Designing a minibinder against a Bacteroidales IPExxxVDY family protein

The target is an IPExxxVDY family protein from a Bacteroidales bacterium, possibly a single domain of it. Every structure and outcome here is a computed prediction, not an assay result.

Target sequence: MAKKISLKLGYESPFTVFSVFTSEKEYRLAWLINQQLGIELKRIADYSHYFSESQSGYFPIYRHHYKQYRMQMFLLGNKGEEGPIVNSSPVPDFLILFWNRSGLFDLKQFQKDVKKIQQVQTLVELNQKTLAKHEDFFYGLEYFLTEQKVI

Starting binder, 65 residues: SEEEELARVREKIKRLLEEMAALSPDGKMARLLAIIPEKGSGELEVQERIAELFERIVARLKARQ

This is the structural model for those sequences.
Amino acid sequence: MAKKISLKLGYESPFTVFSVFTSEKEYRLAWLINQQLGIELKRIADYSHYFSESQSGYFPIYRHHYKQYRMQMFLLGNKGEEGPIVNSSPVPDFLILFWNRSGLFDLKQFQKDVKKIQQVQTLVELNQKTLAKHEDFFYGLEYFLTEQKVI
Amino acid sequence: SEEEELARVREKIKRLLEEMAALSPDGKMARLLAIIPEKGSGELEVQERIAELFERIVARLKARQ
């Protein structure tokens, strides 16, 4: 019901997004997630994010392909020298993004599994209001991932 | 030919970028996308997907008008 109203007035995202809070570095977090979930997040080319025409930064990004769901999972660094991509309060350290999420994929179990990682302080799904606020970022990310041939 | 189809898709992408600029009062979306190398990937399938993405952006901008 609320999503139908949003389609008339707002952004509809092909991503399902979680914020991740941790003191770990990107490579360590990717390894911990791989161990806990039994998946293979692998680093791809850094995401070039443009804050403006004259201000940009590179952010580490990892990818896992869930073949049985035709779904992509990404782990993306959110903090860089030029500022965060998603500037919420508090500011997430990382984002986990699902592209083309299957309704058969057990998101509740995913959240439970990631929360078992001691070094993950908090995992929170971003709501539609937050997704819509960052509409330009999600279009830019989709363009980048399409050019990288990972979606 | 595939070369002719690719040229047609790239022309479509160019027109979509122009439309995005016209529909966005500040032109921010079109300008940010134009910073990425003009030709991008040379693969037809990738360019077709880019065109589809740009069509969705145009549709979204029209819905905001």
């Amino acid at each position: 019901m609320a999503k139908k109203i949003s389609l008339k007035l707002g952004y509809e995202s092909p991503f399902t997004v979680f914020s991740v809070f941790t003191s770990e570095k990107e490579y360590r977090l990717a390894w911990l997630i791989n161990q806990q979930l039994g998946i293979e997040l692998k680093r791809i080319a850094d995401y070039s994010h443009y804050f403006s025409e004259s201000q940009s930064g590179y952010f580490p990004i990892y990818r896992h392909h869930y073949k049985q769901y035709r779904m992509q999972m990404f782990l993306l660094g959110n903090k860089g020298e030029e500022g965060p991509i998603v500037n919420s309060s508090p500011v997430p350290d990382f984002l986990i993004l699902f592209w083309n999420r299957s309704g058969l994929f057990d998101l509740k179990q995913f959240q439970k599994d990631v929360k078992k990682i001691q070094q993950v302080q908090t995992l929170v799904e971003l709501n539609q209001k937050t997704l819509a606020k960052h509409e330009d970022f999600f279009y830019g990310l989709e363009y980048f991932l399409t050019e990288q041939k990972v979606i | 030919s595939e070369e002719e189809e690719l040229a047609r898709v790239r022309e479509k992408i160019k027109r979509l970028l122009e439309e995005m600029a016209a529909l966005s009062p500040d032109g921010k979306m079109a300008r940010l996308l134009a910073i990425i190398p003009e030709k991008g990937s040379g693969e037809l399938e990738v360019q077709e997907r880019i065109a589809e993405l740009f069509e969705r952006i145009v549709a979204r901008l029209k819905a905001r008008q």

The binder lays its second and third helices against the target's helical stretch from Glu135 to Glu147. In helix 3, Ile50, Leu53, Phe54 and Ile57 together cover target Tyr139 and Tyr143. In helix 2, Arg31, Leu32 and Ile35 reach the target's Tyr50 to Glu53 segment. Binder Arg31, Glu43, Arg56 and Arg60 form salt bridges with target Glu53, Lys149, Glu142 and Glu135, respectively. This design is the first running best.

1. Incorporating Gly40Asn+Val46Gln is predicted to reduce affinity. Val46, in helix 3, packs against target Thr146, Glu147 and Lys149, whereas Gln46 hydrogen-bonds to the backbone of Thr146 and Glu147. Loop residue Asn40 only grazes target Tyr143, and binder Ser41 loses its backbone bond to Glu147. The new polar bonds may not repay the lost nonpolar packing.

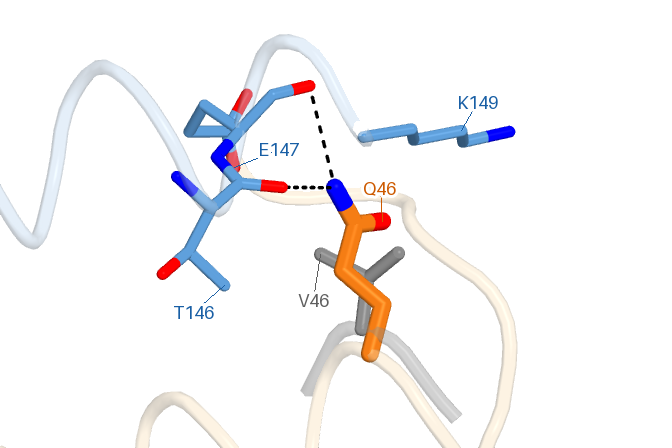
Val46Gln beside target Thr146, Glu147 and Lys149, with the old side chain gray, the new one orange and target residues blue. In every panel, a dashed line is a polar contact in that particular model; the text follows the consensus of the predictions, so the two can differ.

2. The Leu53Lys+Ile57Val form is predicted to grip the target far less tightly than the running best, and it finds no reliable pose. Leu53 normally sits against target Tyr139, Glu142 and Tyr143, with Ile57 also on Tyr139. Burying a charge is costly, so lysine is the likelier culprit.

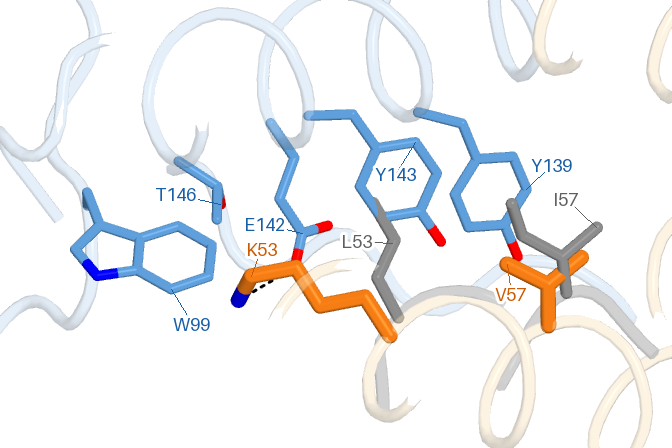
Leu53Lys+Ile57Val with target Trp99, Tyr139, Glu142, Tyr143 and Thr146.

3. Ile36Gln+Arg60Asn improves predicted affinity and becomes the running best. In helix 2, Gln36 gives up isoleucine's packing on target Tyr143 and finds no lasting partner. In helix 3, Asn60 trades arginine's salt bridge to target Glu135 for a hydrogen bond to Tyr139, while binder Arg64 takes over the bridge. That handover may help, but neither swap can be credited alone.

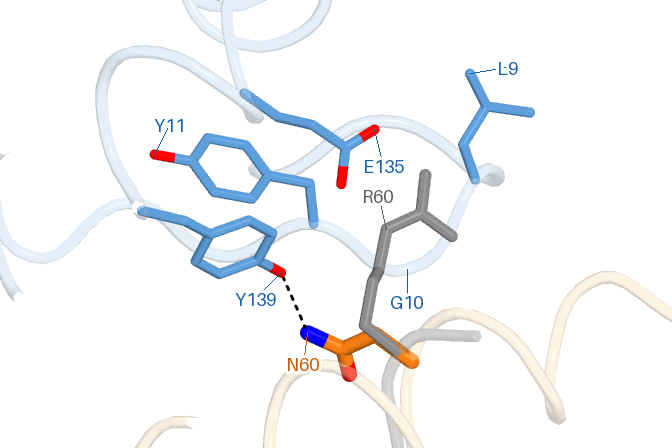
Arg60Asn with target Leu9, Gly10, Tyr11, Glu135 and Tyr139.

4. The computed consequence of Met29Phe+Phe54Tyr is weakened binding. Phe29, in helix 2, keeps methionine's contacts with target Glu135 and Tyr139 and adds Asp136. Tyr54 stays on target Tyr143, while binder Gln47 loses its hydrogen bond to Glu147. A rigid ring or an extra hydroxyl may fit poorly, but the contacts leave the cause unclear.

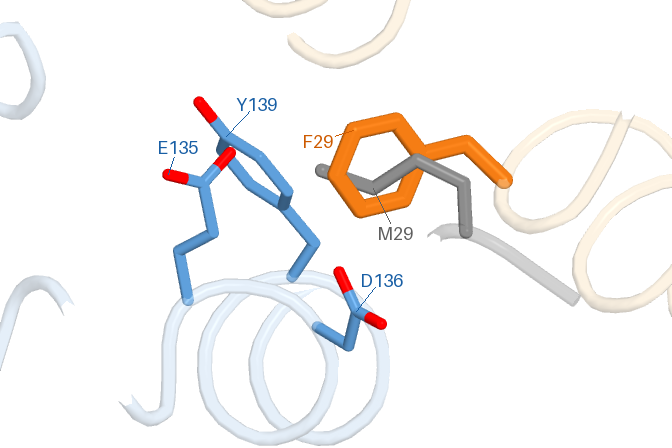
Met29Phe with target Glu135, Asp136 and Tyr139.

5. Checked in silico, Arg56Tyr+Arg64Thr looks like a large downgrade, with no dependable placement on the target. The original arginines pair with target Glu142 and Glu135. Neither replacement carries a charge, so helix 3 probably loses its electrostatic hold on this acidic face.

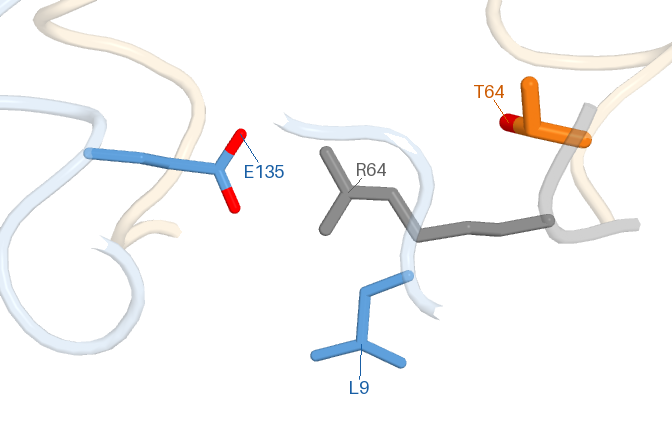
Arg64Thr laid onto the earlier design's pose, with target Leu9 and Glu135.

6. Incorporating Ile57Leu+Arg64Asn is expected to lower affinity. Leu57 still rests on target Tyr139, but the short, neutral Asn64 only brushes Leu9 and Gly10. With asparagine also at binder position 60, target Glu135 is left without its salt bridge, a plausible cause. Binder Gln47 also lets go of Glu147.

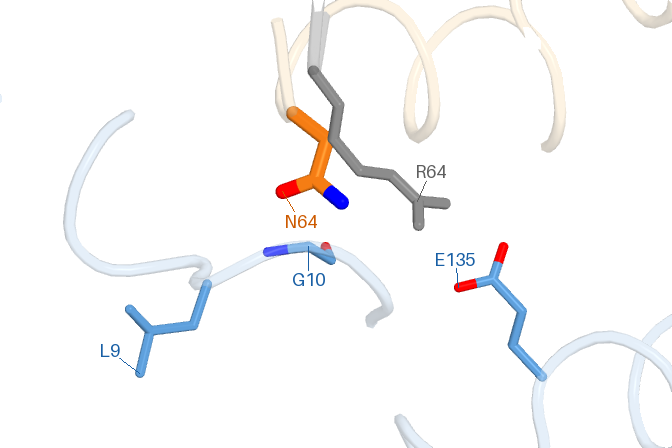
Arg64Asn with target Leu9, Gly10 and Glu135.

7. The Gln47Glu+Leu53Phe form holds the target less tightly in the model. Gln47, in helix 3, hydrogen-bonds to target Glu147, whereas Glu47 puts a negative charge beside it. Phe53 adds target Tyr139 to leucine's contacts, but binder Arg49 comes off Thr146. Repulsion, crowding or both could be responsible.

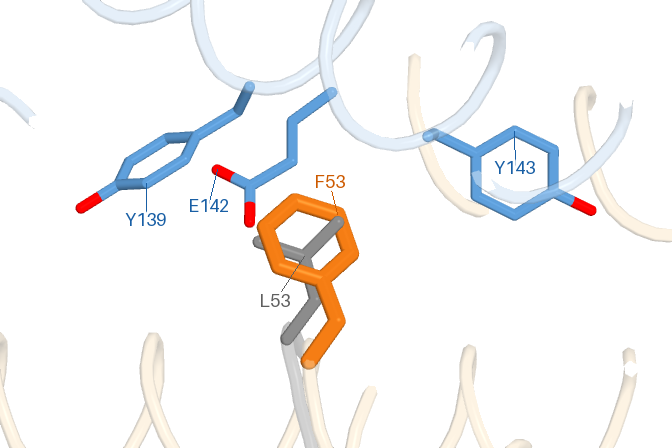
Leu53Phe with target Tyr139, Glu142 and Tyr143.

8. Glu43Ile+Arg56Glu sharply weakens predicted affinity, leaving the binder's position uncertain. Isoleucine in the loop cannot keep Glu43's salt bridge to target Lys149. Glu56 would face target Glu142 with a like charge, probably turning attraction into repulsion.

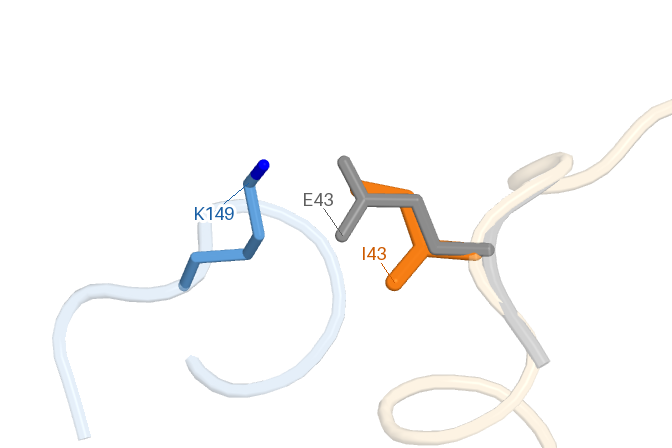
Glu43Ile laid onto the earlier design's pose, with target Lys149.

9. The predicted consequence of Ser1Gly+Pro37Trp is strengthened binding, and this design becomes the running best. Neither old residue has a stable target contact, nor does Gly1. Trp37, in helix 2, packs on target Tyr143 and hydrogen-bonds to it through the backbone, which makes it the likelier contributor. Removing proline also frees a backbone NH. Binder Leu33 now meets Tyr143 and Lys28 bonds to the backbone of target Phe51, although Gln47 releases Glu147.

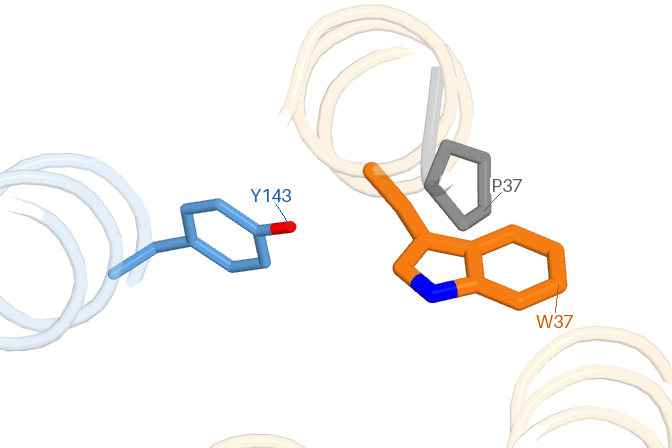
Pro37Trp with target Tyr143.

10. In silico, Met29Leu+Ile35Ala looks like a wash, so the running best stands. Leu29 keeps the contacts with target Asp136 and Tyr139, and even the small Ala35 still reaches Tyr50 and Glu53. These helix 2 positions seem tolerant, although the backbone bonds involving binder Lys28 and Trp37 disappear.

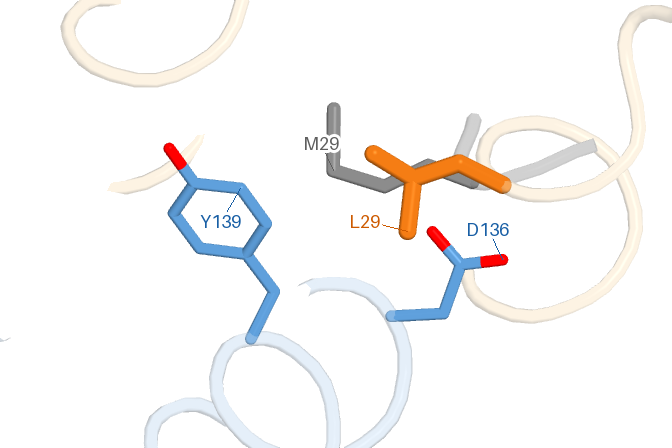
Met29Leu with target Asp136 and Tyr139.

11. Incorporating Ile35Val+Ile57Val is predicted to leave affinity about the same, and neither swap is kept. Each valine retains its partners, target Tyr50 and Glu53 for Val35 and Tyr139 for Val57. Trimming a carbon from each appears affordable, which strengthens the case against Lys53 in design 2.

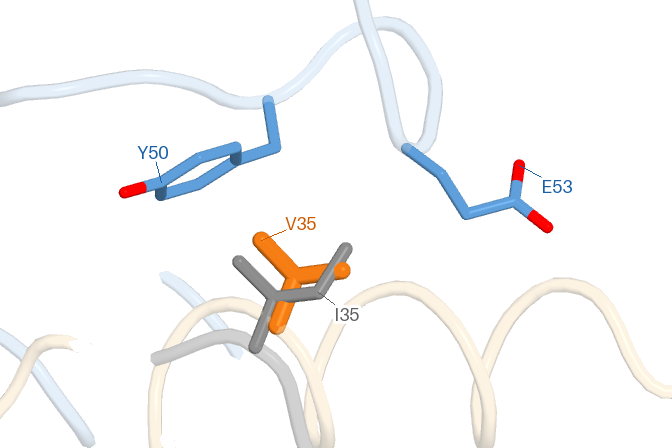
Ile35Val with target Tyr50 and Glu53.

12. The Leu33Val+Val46Lys form is modelled to bind far less tightly. The shorter Val33 loses leucine's hold on target Tyr143. Lys46 gains a salt bridge to target Glu147, but binder Ser41 loses its bonds to that residue and Gln36 its bond to target Gly140. As in design 1, a long polar side chain at position 46 may disturb the neighboring loop.

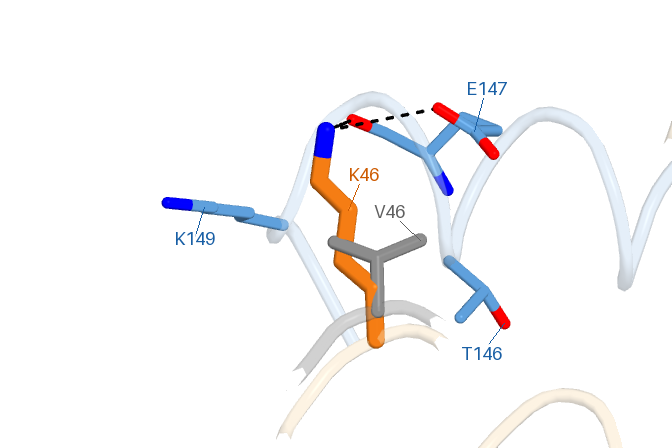
Val46Lys with target Thr146, Glu147 and Lys149.

13. Lys39Gln+Gly40Asp leaves predicted affinity roughly as it is, and is not carried forward. Gln39, like the lysine, only skims target Tyr50. Asp40 gains packing and a hydrogen bond with target Tyr143, but sits near the like-charged Glu147, to which binder Ser41 loses a bond. The gains and costs may cancel.

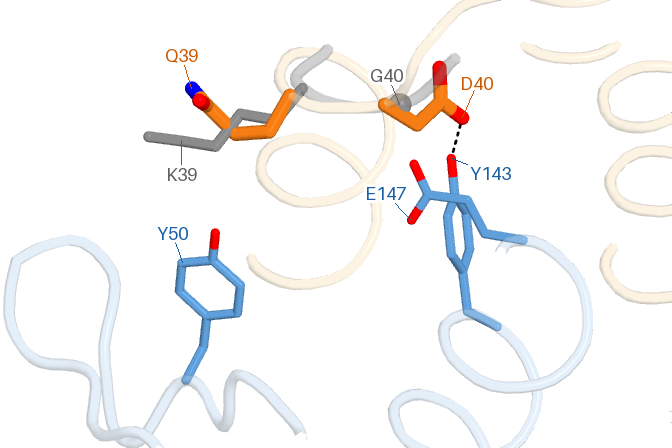
Lys39Gln+Gly40Asp with target Tyr50, Tyr143 and Glu147.

14. The computed consequence of Lys28Arg+Glu38Ser is preserved binding, with the running best unchanged. Arg28 keeps the bond to the backbone of target Phe51 and adds a salt bridge to Asp136, while position 38 stays clear of the target. Water may compete for the new bridge, leaving little net gain.

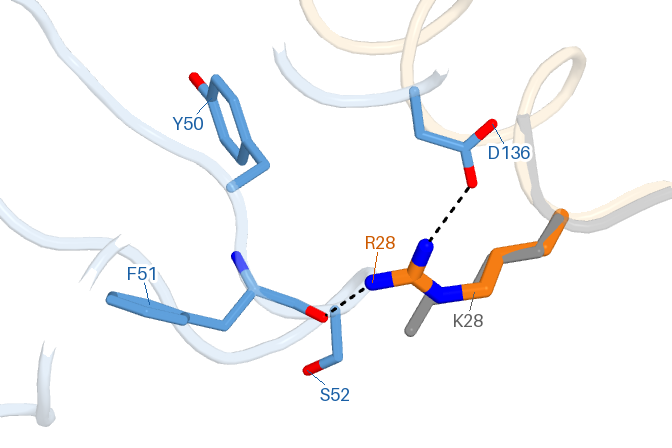
Lys28Arg with target Tyr50, Phe51, Ser52 and Asp136.

15. By computation, Gln36Ser+Glu43Ile looks like a severe downgrade, with no trustworthy pose. In the running best, Gln36 now lies against target Tyr50, Gly140 and Tyr143 and hydrogen-bonds to the Gly140 backbone. Serine is probably too short to do this. Ile43 again removes the bridge to target Lys149, as in design 8, though it is never tested alone.

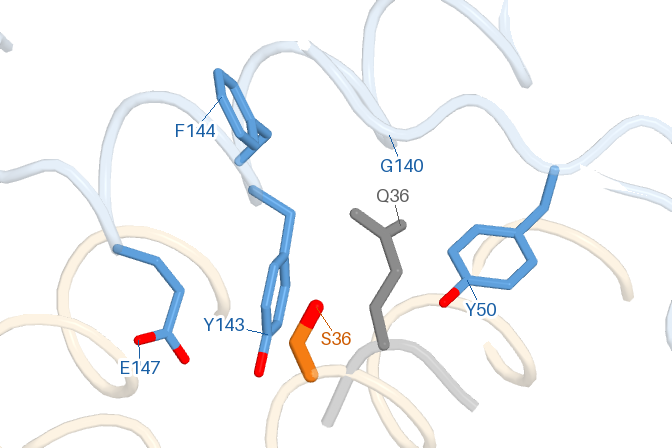
Gln36Ser laid onto the earlier design's pose, with target Tyr50, Gly140, Tyr143, Phe144 and Glu147.

16. Incorporating Leu32Ile+Asn60Arg is expected to make little difference to affinity, so the running best stays. Ile32 keeps leucine's packing on target Tyr50, Ser52 and Glu53. Arg60 gives up the bond to target Tyr139 and regains Gly10, Tyr11 and the Glu135 bridge. Either residue seems workable at position 60, a caution against crediting Asn60 for design 3.

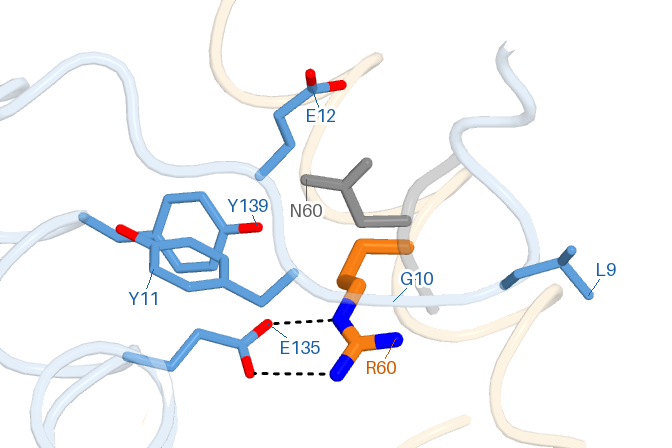
Asn60Arg with target Leu9, Gly10, Tyr11, Glu12, Glu135 and Tyr139.

17. The Leu32Ile+Ile57Met form has a weaker predicted grip. Both residues keep their partners, but binder Trp37 stops packing on target Tyr143, and Gln36 and Ser41 lose hydrogen bonds. Since design 16 tolerates Ile32, the flexible Met57 on target Tyr139 is the likelier cause, unless Arg60 masks a cost there.

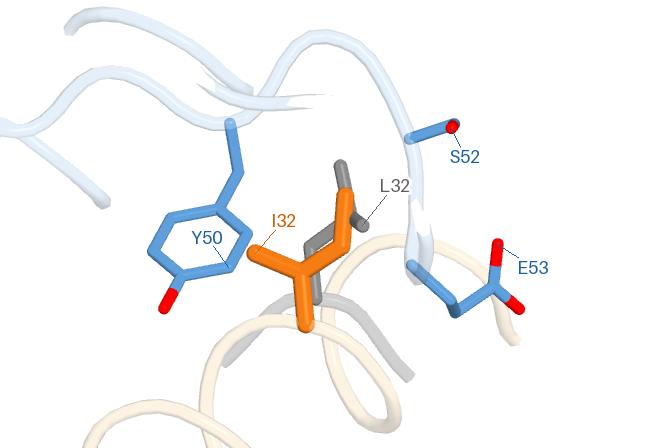
Leu32Ile with target Tyr50, Ser52 and Glu53.

The best overall is design 9, which carries Ser1Gly+Ile36Gln+Pro37Trp+Arg60Asn. It is predicted to bind far better than the start, and its modelled interface is confident.

Final sequence: GEEEELARVREKIKRLLEEMAALSPDGKMARLLAIQWEKGSGELEVQERIAELFERIVANLKARQ

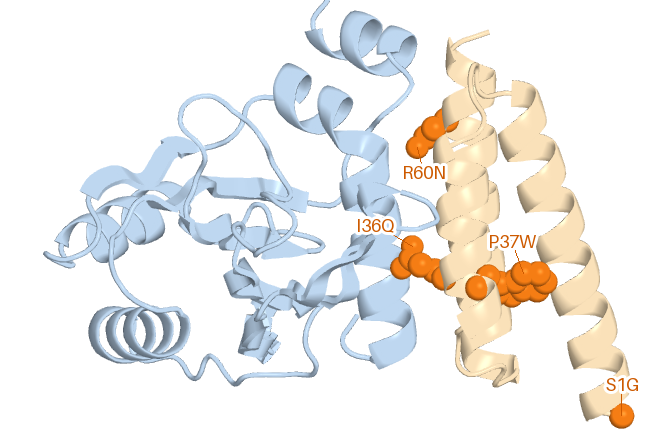
The final complex, with the target pale blue, the binder pale orange and side chains that differ from the start as orange spheres.

The predictions favor a nonpolar cover over the target's two helical tyrosines. Binder Leu33, Trp37, Ile50, Leu53 and Phe54 surround Tyr143, while Met29 and a branched isoleucine or valine at position 57 rest on Tyr139. Binder Gln36 supplies a long, neutral side chain that reaches the backbone of target Gly140, and a compact Val46 leaves Ser41 bonded to target Glu147.

Around this core, they favor complementary charges: binder Arg56 for target Glu142, Arg64 for Glu135, and Glu43 for Lys149. Binder positions 28, 29, 35, 38, 39 and 60 appear to allow some variation. The changes to avoid, judged only from paired swaps, are a charge at position 53, a long polar residue at 46, an acid at 47 or 56, shorter side chains at 33 or 36, and removal of those salt bridges.